Antibody replacements against a Fido domain-containing protein

The starting design is an antibody Fv modelled against a Fido domain-containing protein from Sordariomycetes fungi, with both chains resting on the later part of the target sequence. All structures and binding effects described here come from computation rather than measurement.

The target, possibly one domain of a larger protein: MNAFSRSMHEFQLLSSISTYSLEHSPLRIMSSAAPCRFLTVAQVKRLHMRHIAKASPTQPAMLESAVNSPVNHEHYGQKDLFVLAGVLAEKIALDHSYQDGNKRTALYAADMFLKMNGHQLQKRTNGESEAEFNEELSDAHVLVATRRWTPEDLGNYYRSIAEALVKNQED

The starting design: VH: QVQLQQSGADLVRPGASVKLSCTASGFTFTRYPMHWVKQRPEQGLEWIGRISPGNGDTKYAPKFQDKATLTADTSSNTAYLQLSSLTSEDTAVYYCGRGLFLSSWGQGTTLTVSS VL: DIVMTQSQKLMSTSVGDRVSITCKASQIVYGVVAWYQQKPGQSPKPLIYLSDTRHTGVPDRFTGSGSGTDFTLTINNVQSDDLADYFCLQHSEFPLTFGAGTKLELK

This is the structural model for those sequences.
Amino acid sequence: MNAFSRSMHEFQLLSSISTYSLEHSPLRIMSSAAPCRFLTVAQVKRLHMRHIAKASPTQPAMLESAVNSPVNHEHYGQKDLFVLAGVLAEKIALDHSYQDGNKRTALYAADMFLKMNGHQLQKRTNGESEAEFNEELSDAHVLVATRRWTPEDLGNYYRSIAEALVKNQED
Amino acid sequence: QVQLQQSGADLVRPGASVKLSCTASGFTFTRYPMHWVKQRPEQGLEWIGRISPGNGDTKYAPKFQDKATLTADTSSNTAYLQLSSLTSEDTAVYYCGRGLFLSSWGQGTTLTVSS
Amino acid sequence: DIVMTQSQKLMSTSVGDRVSITCKASQIVYGVVAWYQQKPGQSPKPLIYLSDTRHTGVPDRFTGSGSGTDFTLTINNVQSDDLADYFCLQHSEFPLTFGAGTKLELK
Repeated sequence: MNAFSRSMHEFQLLSSISTYSLEHSPLRIMSSAAPCRFLTVAQVKRLHMRHIAKASPTQPAMLESAVNSPVNHEHYGQKDLFVLAGVLAEKIALDHSYQDGNKRTALYAADMFLKMNGHQLQKRTNGESEAEFNEELSDAHVLVATRRWTPEDLGNYYRSIAEALVKNQED
Repeated sequence: QVQLQQSGADLVRPGASVKLSCTASGFTFTRYPMHWVKQRPEQGLEWIGRISPGNGDTKYAPKFQDKATLTADTSSNTAYLQLSSLTSEDTAVYYCGRGLFLSSWGQGTTLTVSS
Repeated sequence: DIVMTQSQKLMSTSVGDRVSITCKASQIVYGVVAWYQQKPGQSPKPLIYLSDTRHTGVPDRFTGSGSGTDFTLTINNVQSDDLADYFCLQHSEFPLTFGAGTKLELK
């Protein structure tokens, strides 16, 4: 397993995959795309500590369940990366794994998940000229956390503000 | 100050294609989805589709799937609506709009398709 | 596609009145509804999003309400500048769909 990609700044996975690994993809006639790469609980904890607060989860089993949810969805046939990112973010935001900052943790985790898979989200900014963007980003996570949006709806929003990462080996 | 400046009115013949533009200023172009909306007096407002400028992803209303093509050029902060195989039914005012909730609108472009 | 029905095509009012413009969705839209004002020759102006949240700069006399399939834009103390067309929009699912509009005019 090769090295994992970094979080939004300097964060980096300690174990990794995948280019078109000879052991896994190029030798299989069915393999035309890289496997989906998923976050670990440790990675989400580091994102929370770095960007929100130096605090441990108050509900660690809930965090573990949230991190595993997109893996389970992919296992049962969900192949859309943005829907999987929405599933991850919904579960983190709803499960209240931390005392505070669950919606922000959800955003950073979704962004890191997408980065590991060739995309990145536009993020909050301090500039007042972008206050509407910050409000829309917040509203999207509130909508999913109050069940007015599905994870698919949140995924569609993520898709609308995403950028492709240039030259991430795939094509 | 957020502005969406649309291209000027156009008169075109049936069967032709046209490319309408919407140039953004006062904000970061890739932070917002860009939408296109058609307005005719008897048909009201019809959503055509949206584009994500940062990656080119598009979503279209089914009735426009074979009529409209959305593109964006991040180097010029410009979104484009291309309409093909024009007929008199394509005569309308076309608006671009920005954001999840369509919170900013261009001034509109009047397209007239006449033989 | 979700159909947004504004059953009142035309409403007559007087300055100072309270008017309510209704919009009914053909299925539950979870309050993901916006309202727009449009005057002749102008682009639509945003008023309300998420059924009840005013856009920045929209006067307090404009309020939105509703849930499920039934949504209302209420204009308190109507001013002459409020005489316009009003459209609802659902943003709950693709394709986005607008109501046909309600024209507000003086008696």

Numbering runs sequentially along each chain. Antibody residues are marked heavy or light, and all others are the target's. The heavy CDR1 and CDR3 loops meet an acidic helical stretch bearing E130, E132, F133 and E136, with heavy R98 forming a salt bridge to E132. Heavy CDR2 lies by R159 and S160, while the light chain reaches D139, L143 and the loop residue R148. Each round is compared with the parent sequence, the best design so far.

What do heavy R31A, heavy G54P and heavy R98I do in round 1? The variant is predicted to bind far worse and is dropped. It has no reliable pose, but the parent shows what is at stake: heavy R31 in CDR1 lies against E130 and F133, and heavy R98 in CDR3 pairs with E132. Removing positive charge beside an acidic helix is a plausible cost, as is stiffening CDR2 with proline.

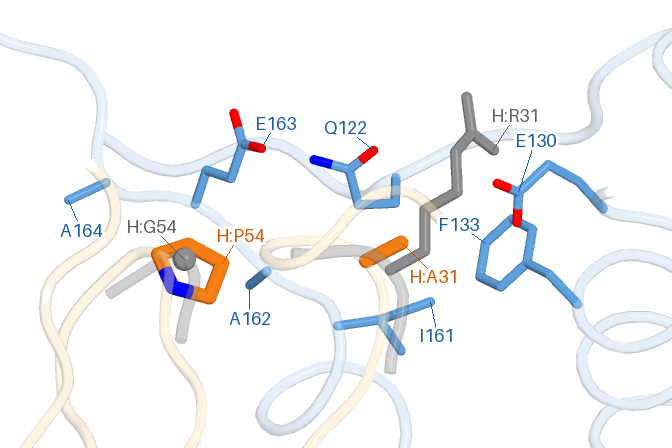
Heavy R31A and heavy G54P are overlaid on the parent's pose near E130, F133 and A162, with old side chains gray, new ones orange and target residues blue. Here and below, any dashes link polar atoms that lie close in one sampled model; the discussion ignores those that don't recur across predictions.

How do heavy Y32Q, heavy F101Y and light L50V fare in round 2? By the model, binding is much less likely, so the parent stays. No dependable pose emerges. In the parent, heavy Y32 hydrogen-bonds to E130 and rests on F133, heavy F101 covers E136, and light L50 meets D139 and L143. Losing the tyrosine ring may matter, but the effects cannot be separated.

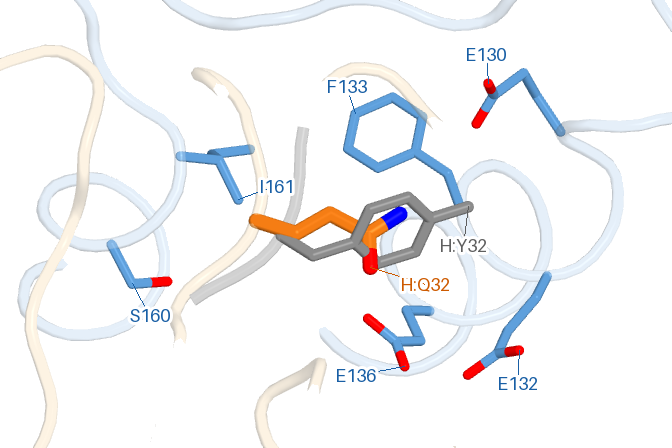
Heavy Y32Q is overlaid on the parent's pose beside E130, E132 and F133.

What follows from light T53K in round 3? It is computed to be favorable and enters the parent sequence. The threonine in light CDR2 has no lasting contact with the target, whereas lysine forms a salt bridge with D139. Its length and positive charge probably explain the gain, which comes even though heavy R31 loses touch with T125.

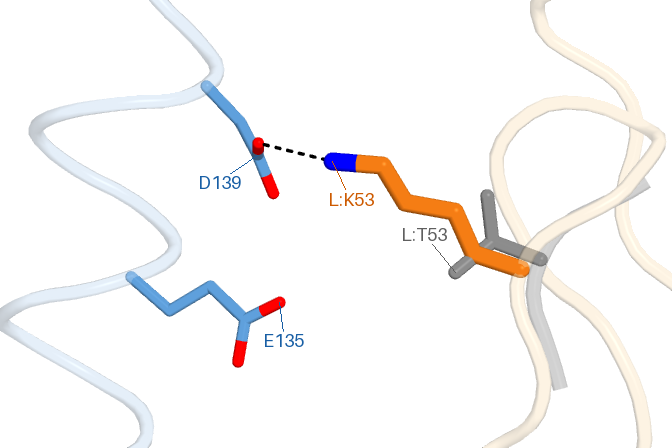
Light T53K is shown with E135 and D139.

Round 4 combines heavy G54K, light Y30E and light V32A; what happens? This design is predicted to bind better, and all three carry forward. Where glycine only grazed the target, heavy K54 hydrogen-bonds to the R159 and A162 backbone and lies along S160 and I161. In light CDR1, light E30 still rests on R148 but lacks the tyrosine's backbone bond, and light A32 only brushes L143. The pose shifts: heavy T28 lets go of E130, while heavy R31 gains the L121 backbone and a salt bridge to E163, though it nears the like-charged K123. The lysine is a plausible contributor, but it is not tested alone.

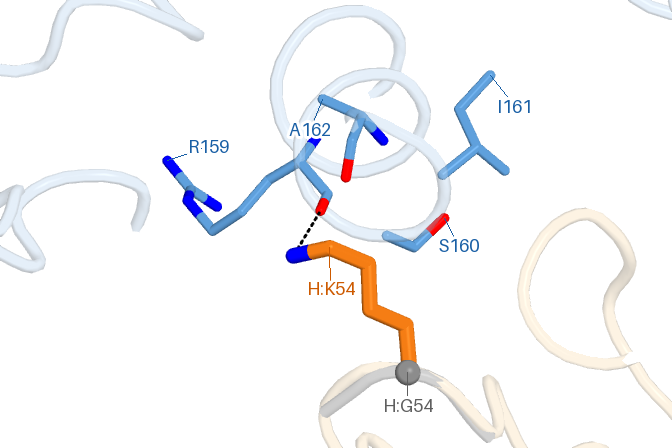
Heavy G54K is shown near R159, S160, I161 and A162, with the old binder overlaid on the new pose.

Where do heavy S52N, heavy K54G and light E30S lead in round 5? The combination is computed to be strongly unfavorable and is discarded. Heavy N52 takes over the backbone bonds to R159 and A162, and light S30 still touches R148. However, the lysine's packing is gone, and heavy R31 loses L121 and E163. Recreating the hydrogen bonds from a neighboring position appears insufficient.

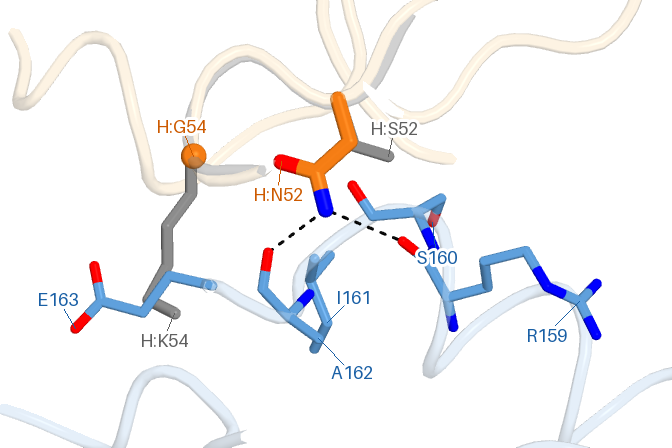
Heavy K54G and heavy S52N are shown near R159, S160 and A162, with the old binder overlaid on the new pose.

What is the effect of heavy R31T alone in round 6? Predicted binding is far worse, and arginine stays. Threonine touches K123 and F133 but gives up the salt bridges to E130 and E163 and the bond to the L121 backbone. Heavy K54 and light E30 also lose packing. This single replacement suggests that the site needs a long, positive side chain.

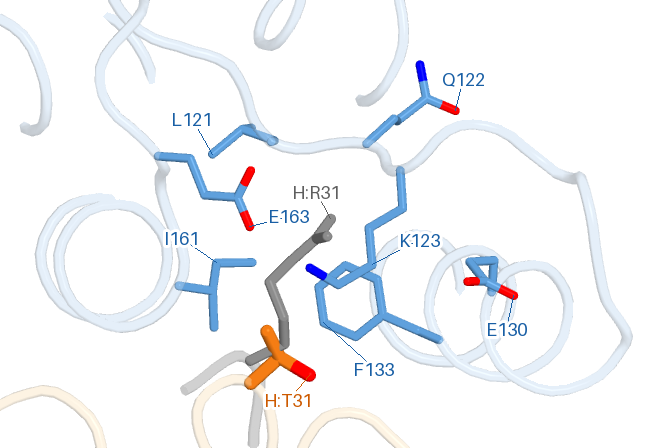
Heavy R31T is shown among L121, E130, F133 and E163.

How does round 7 turn out, with heavy S52T, heavy L100F and light Y49S? The model finds this variant much less likely to bind, and it is set aside without a trustworthy pose. In the parent, heavy L100 in CDR3 nestles against A140, W149 and Y157, and the framework residue light Y49 hydrogen-bonds to D139. Phenylalanine may crowd the first site, and serine may fall short of the second. Heavy S52 had little contact to lose.

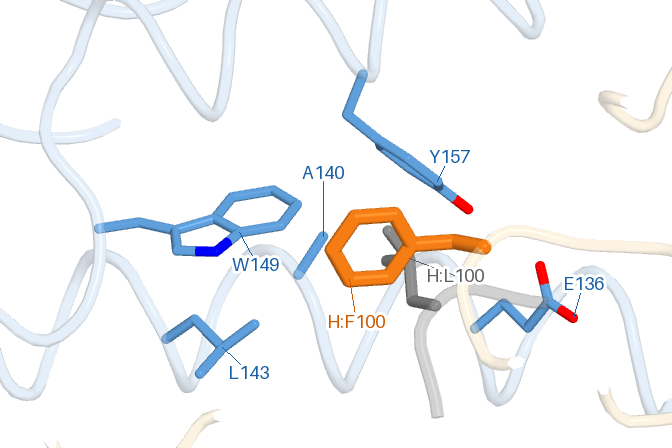
Heavy L100F is shown beside E136, A140, W149 and Y157.

What about heavy R31E, heavy S52G and light Y49S in round 8? They are computed to be very unfavorable together, leaving the parent unchanged. Heavy E31 touches Q122 and F133, but puts negative charge where arginine paired with glutamates. Light S49 loses D139, heavy G52 still only skims S160, and the shifted pose costs heavy K54 much of its contact. The charge reversal is a likely culprit, given round 6.

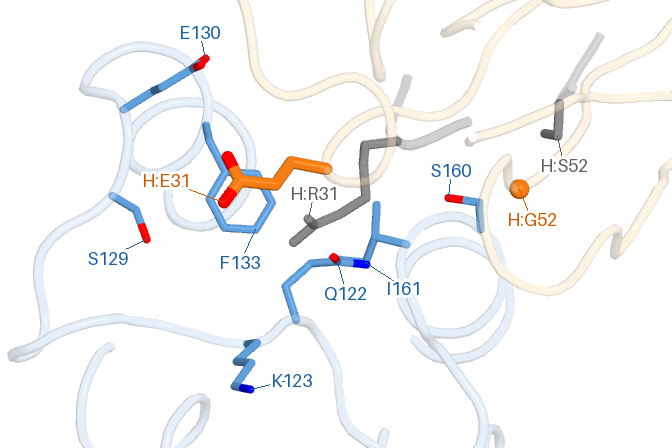
Heavy R31E and heavy S52G are shown near Q122, E130, F133 and S160.

Round 9 brings heavy G99K, heavy S103D and light Y49E; how do they do? The design is predicted to bind much worse and is not kept. Its pose is uncertain, so explanations are tentative. Both heavy CDR3 positions lie near E136 in the parent, where aspartate could be repelled and lysine might lack room. Light E49 would trade a hydrogen bond to D139 for a like charge.

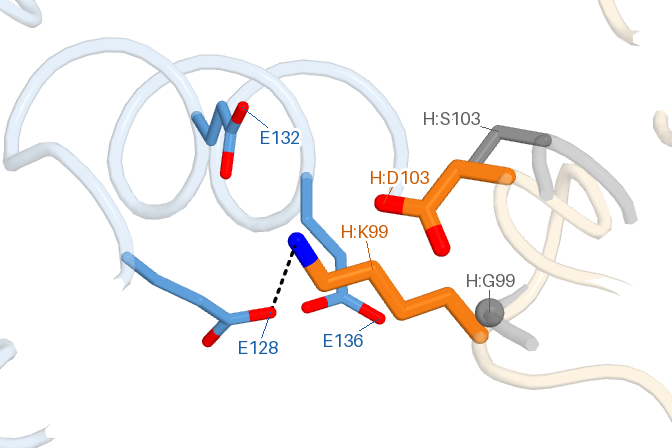
Heavy G99K and heavy S103D are shown with E128, E132 and E136.

What comes of heavy T30V, heavy Y32V and light S92Y in round 10? Binding becomes far less likely by the model, and the parent stands. The variant cannot be placed with confidence. Heavy T30 and light S92 only graze the target in the parent, but heavy Y32 bonds to the F133 backbone and lies against F133 and E136. Valine offers neither its hydroxyl nor its ring, which may contribute.

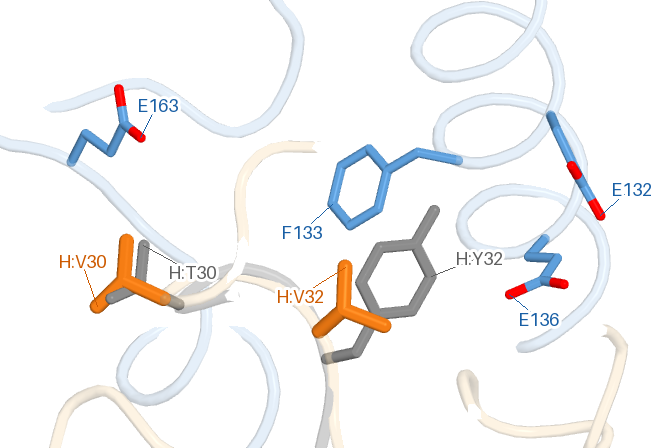
Heavy Y32V and heavy T30V are shown near F133, E136 and E163.

What does light G31V do in round 11? Predicted binding is about the same, so glycine remains. This light CDR1 position goes from no stable contact to brushing V142 and T146. There seems to be room for valine, but too little burial to reward it.

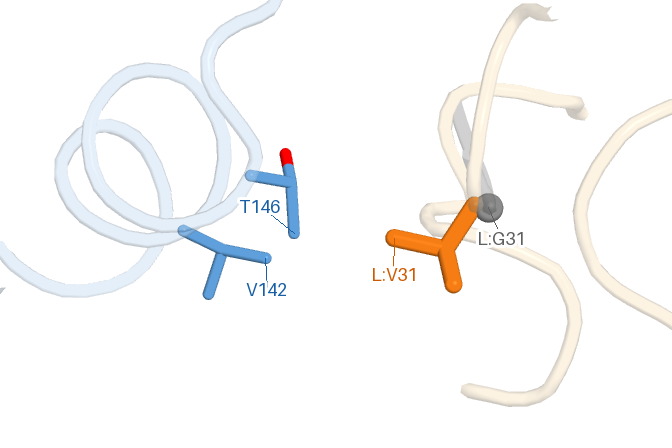
Light G31V is shown beside V142 and T146.

And heavy L100V in round 12? It is computed to be roughly neutral and is not adopted. Valine keeps the backbone hydrogen bond to E136 and the packing against W149 and Y157. It loses A140, which heavy F101 picks up, and heavy R31 loses its salt bridge to E163. A smaller aliphatic side chain apparently does the essential work here.

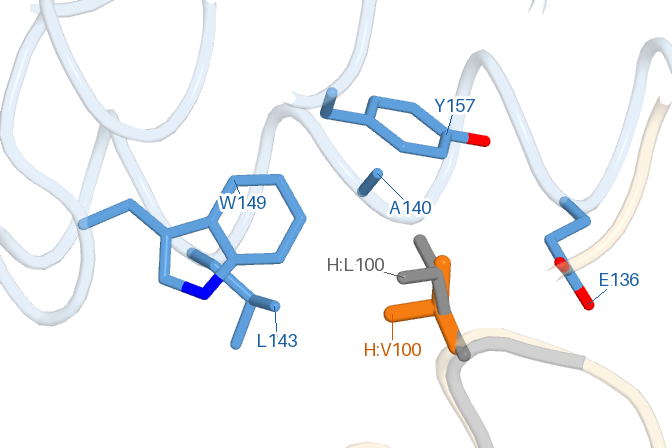
Heavy L100V is shown among E136, A140, W149 and Y157.

How does the model treat heavy Y32L, heavy K54F and light L50N in round 13? It predicts far worse binding, and none is retained. The pose shifts, taking heavy L32 from F133 toward A140 and W149. Heavy F54 meets N156 and lacks the lysine's backbone bonds, while light N50 loses the packing on D139. Heavy R31 also leaves L121 and E130. The new hydrophobic contacts seem a poor exchange for these polar anchors.

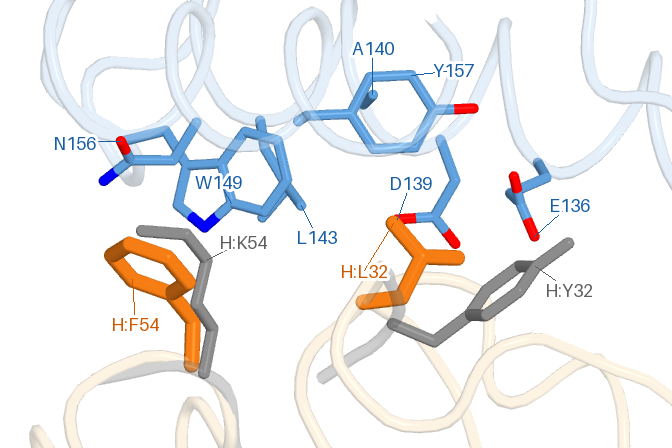
Heavy Y32L and heavy K54F are shown near A140, W149 and N156, with the old binder overlaid on the new pose.

What results from heavy L100F, light I28V and light L50I in round 14? The set is computed to be strongly unfavorable and is dropped. Heavy F100 keeps its E136 backbone bond, W149 and Y157, but trades A140 for S160. Light V28 loses the backbone bond to R148, while light I50 gains one. In the shifted pose, heavy R31 releases L121 and E163. The bulkier ring may displace the antibody, though it is never tested alone.

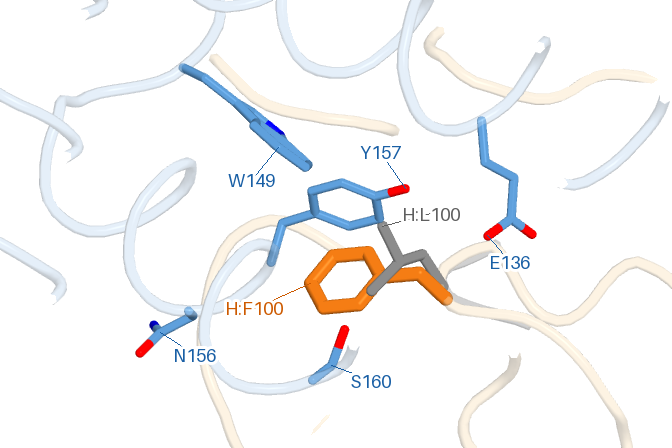
Heavy L100F is shown near W149, Y157 and S160, with the old binder overlaid on the new pose.

Round 15 makes heavy P33W, heavy S52A and light V29I; with what effect? The variant is more likely to bind, by the model, and becomes the parent sequence. Proline in heavy CDR1 hardly reached E136, whereas tryptophan lies against W149 and Y157 and hydrogen-bonds to S160. Heavy R31 gains a bond to the I161 backbone and no longer sits close to K123. Heavy A52 and light I29 remain marginal contacts, so the indole is the likeliest contributor, although not an isolated one.

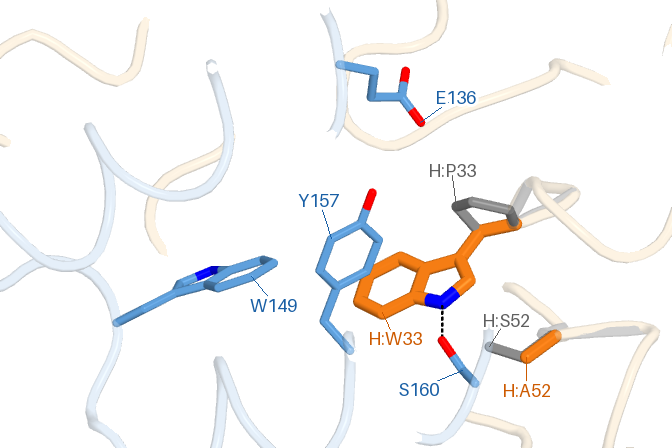
Heavy P33W and heavy S52A are shown with W149, Y157 and S160.

What does light I28Y do in round 16? It leaves predicted binding essentially unchanged, and isoleucine stays. Either residue bonds to R148 through its own backbone, which may explain why the ring adds little. Light E30 and light A32 gain contacts with T146 and R148, respectively, without a clear computed benefit.

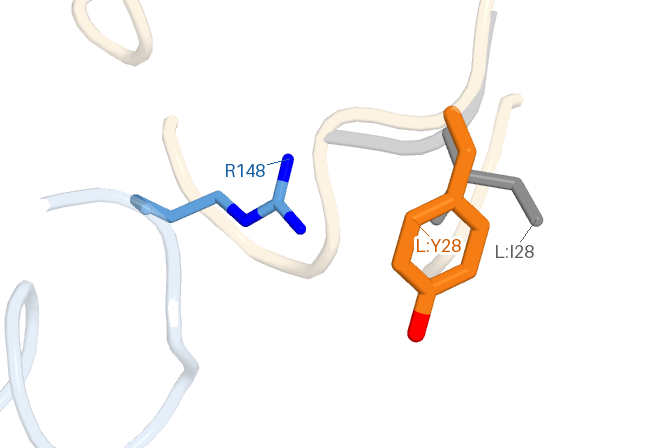
Light I28Y is shown beside R148.

The best design is that of round 15, which has a confidently modelled interface and is predicted to bind far better than the start. It carries heavy P33W, heavy S52A, heavy G54K, light V29I, light Y30E, light V32A and light T53K.

Its sequence: VH: QVQLQQSGADLVRPGASVKLSCTASGFTFTRYWMHWVKQRPEQGLEWIGRIAPKNGDTKYAPKFQDKATLTADTSSNTAYLQLSSLTSEDTAVYYCGRGLFLSSWGQGTTLTVSS VL: DIVMTQSQKLMSTSVGDRVSITCKASQIIEGAVAWYQQKPGQSPKPLIYLSDKRHTGVPDRFTGSGSGTDFTLTINNVQSDDLADYFCLQHSEFPLTFGAGTKLELK

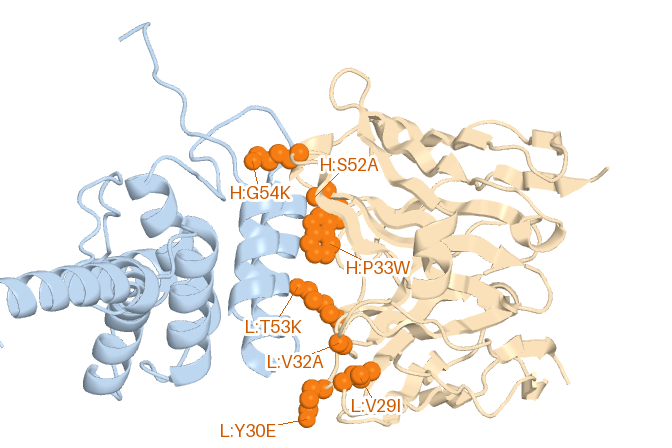
The whole final complex is shown with the target pale blue, the binder pale orange and side chains that differ from the start as orange spheres.

The predictions favor long, positive side chains facing this target's acidic residues. The clearest cases are heavy R31, between E130 and E163, and light K53, which ends up pairing with E135 and D139. Heavy R98 supplies another such pairing with E132. At W149 and Y157, they favor leucine or valine at heavy 100, probably helped by tryptophan at heavy 33. Evidence from combined replacements also supports lysine at heavy 54 along the A162 backbone, tyrosine at heavy 32 against F133, and light Y49 and light L50 over D139.

The predictions argue against shortening or reversing the charge of heavy R31 and, less directly, against acidic residues near E136 or D139 and phenylalanine at heavy 100. The larger side chains tried at light 28 and light 31 are tolerated but bring no computed gain.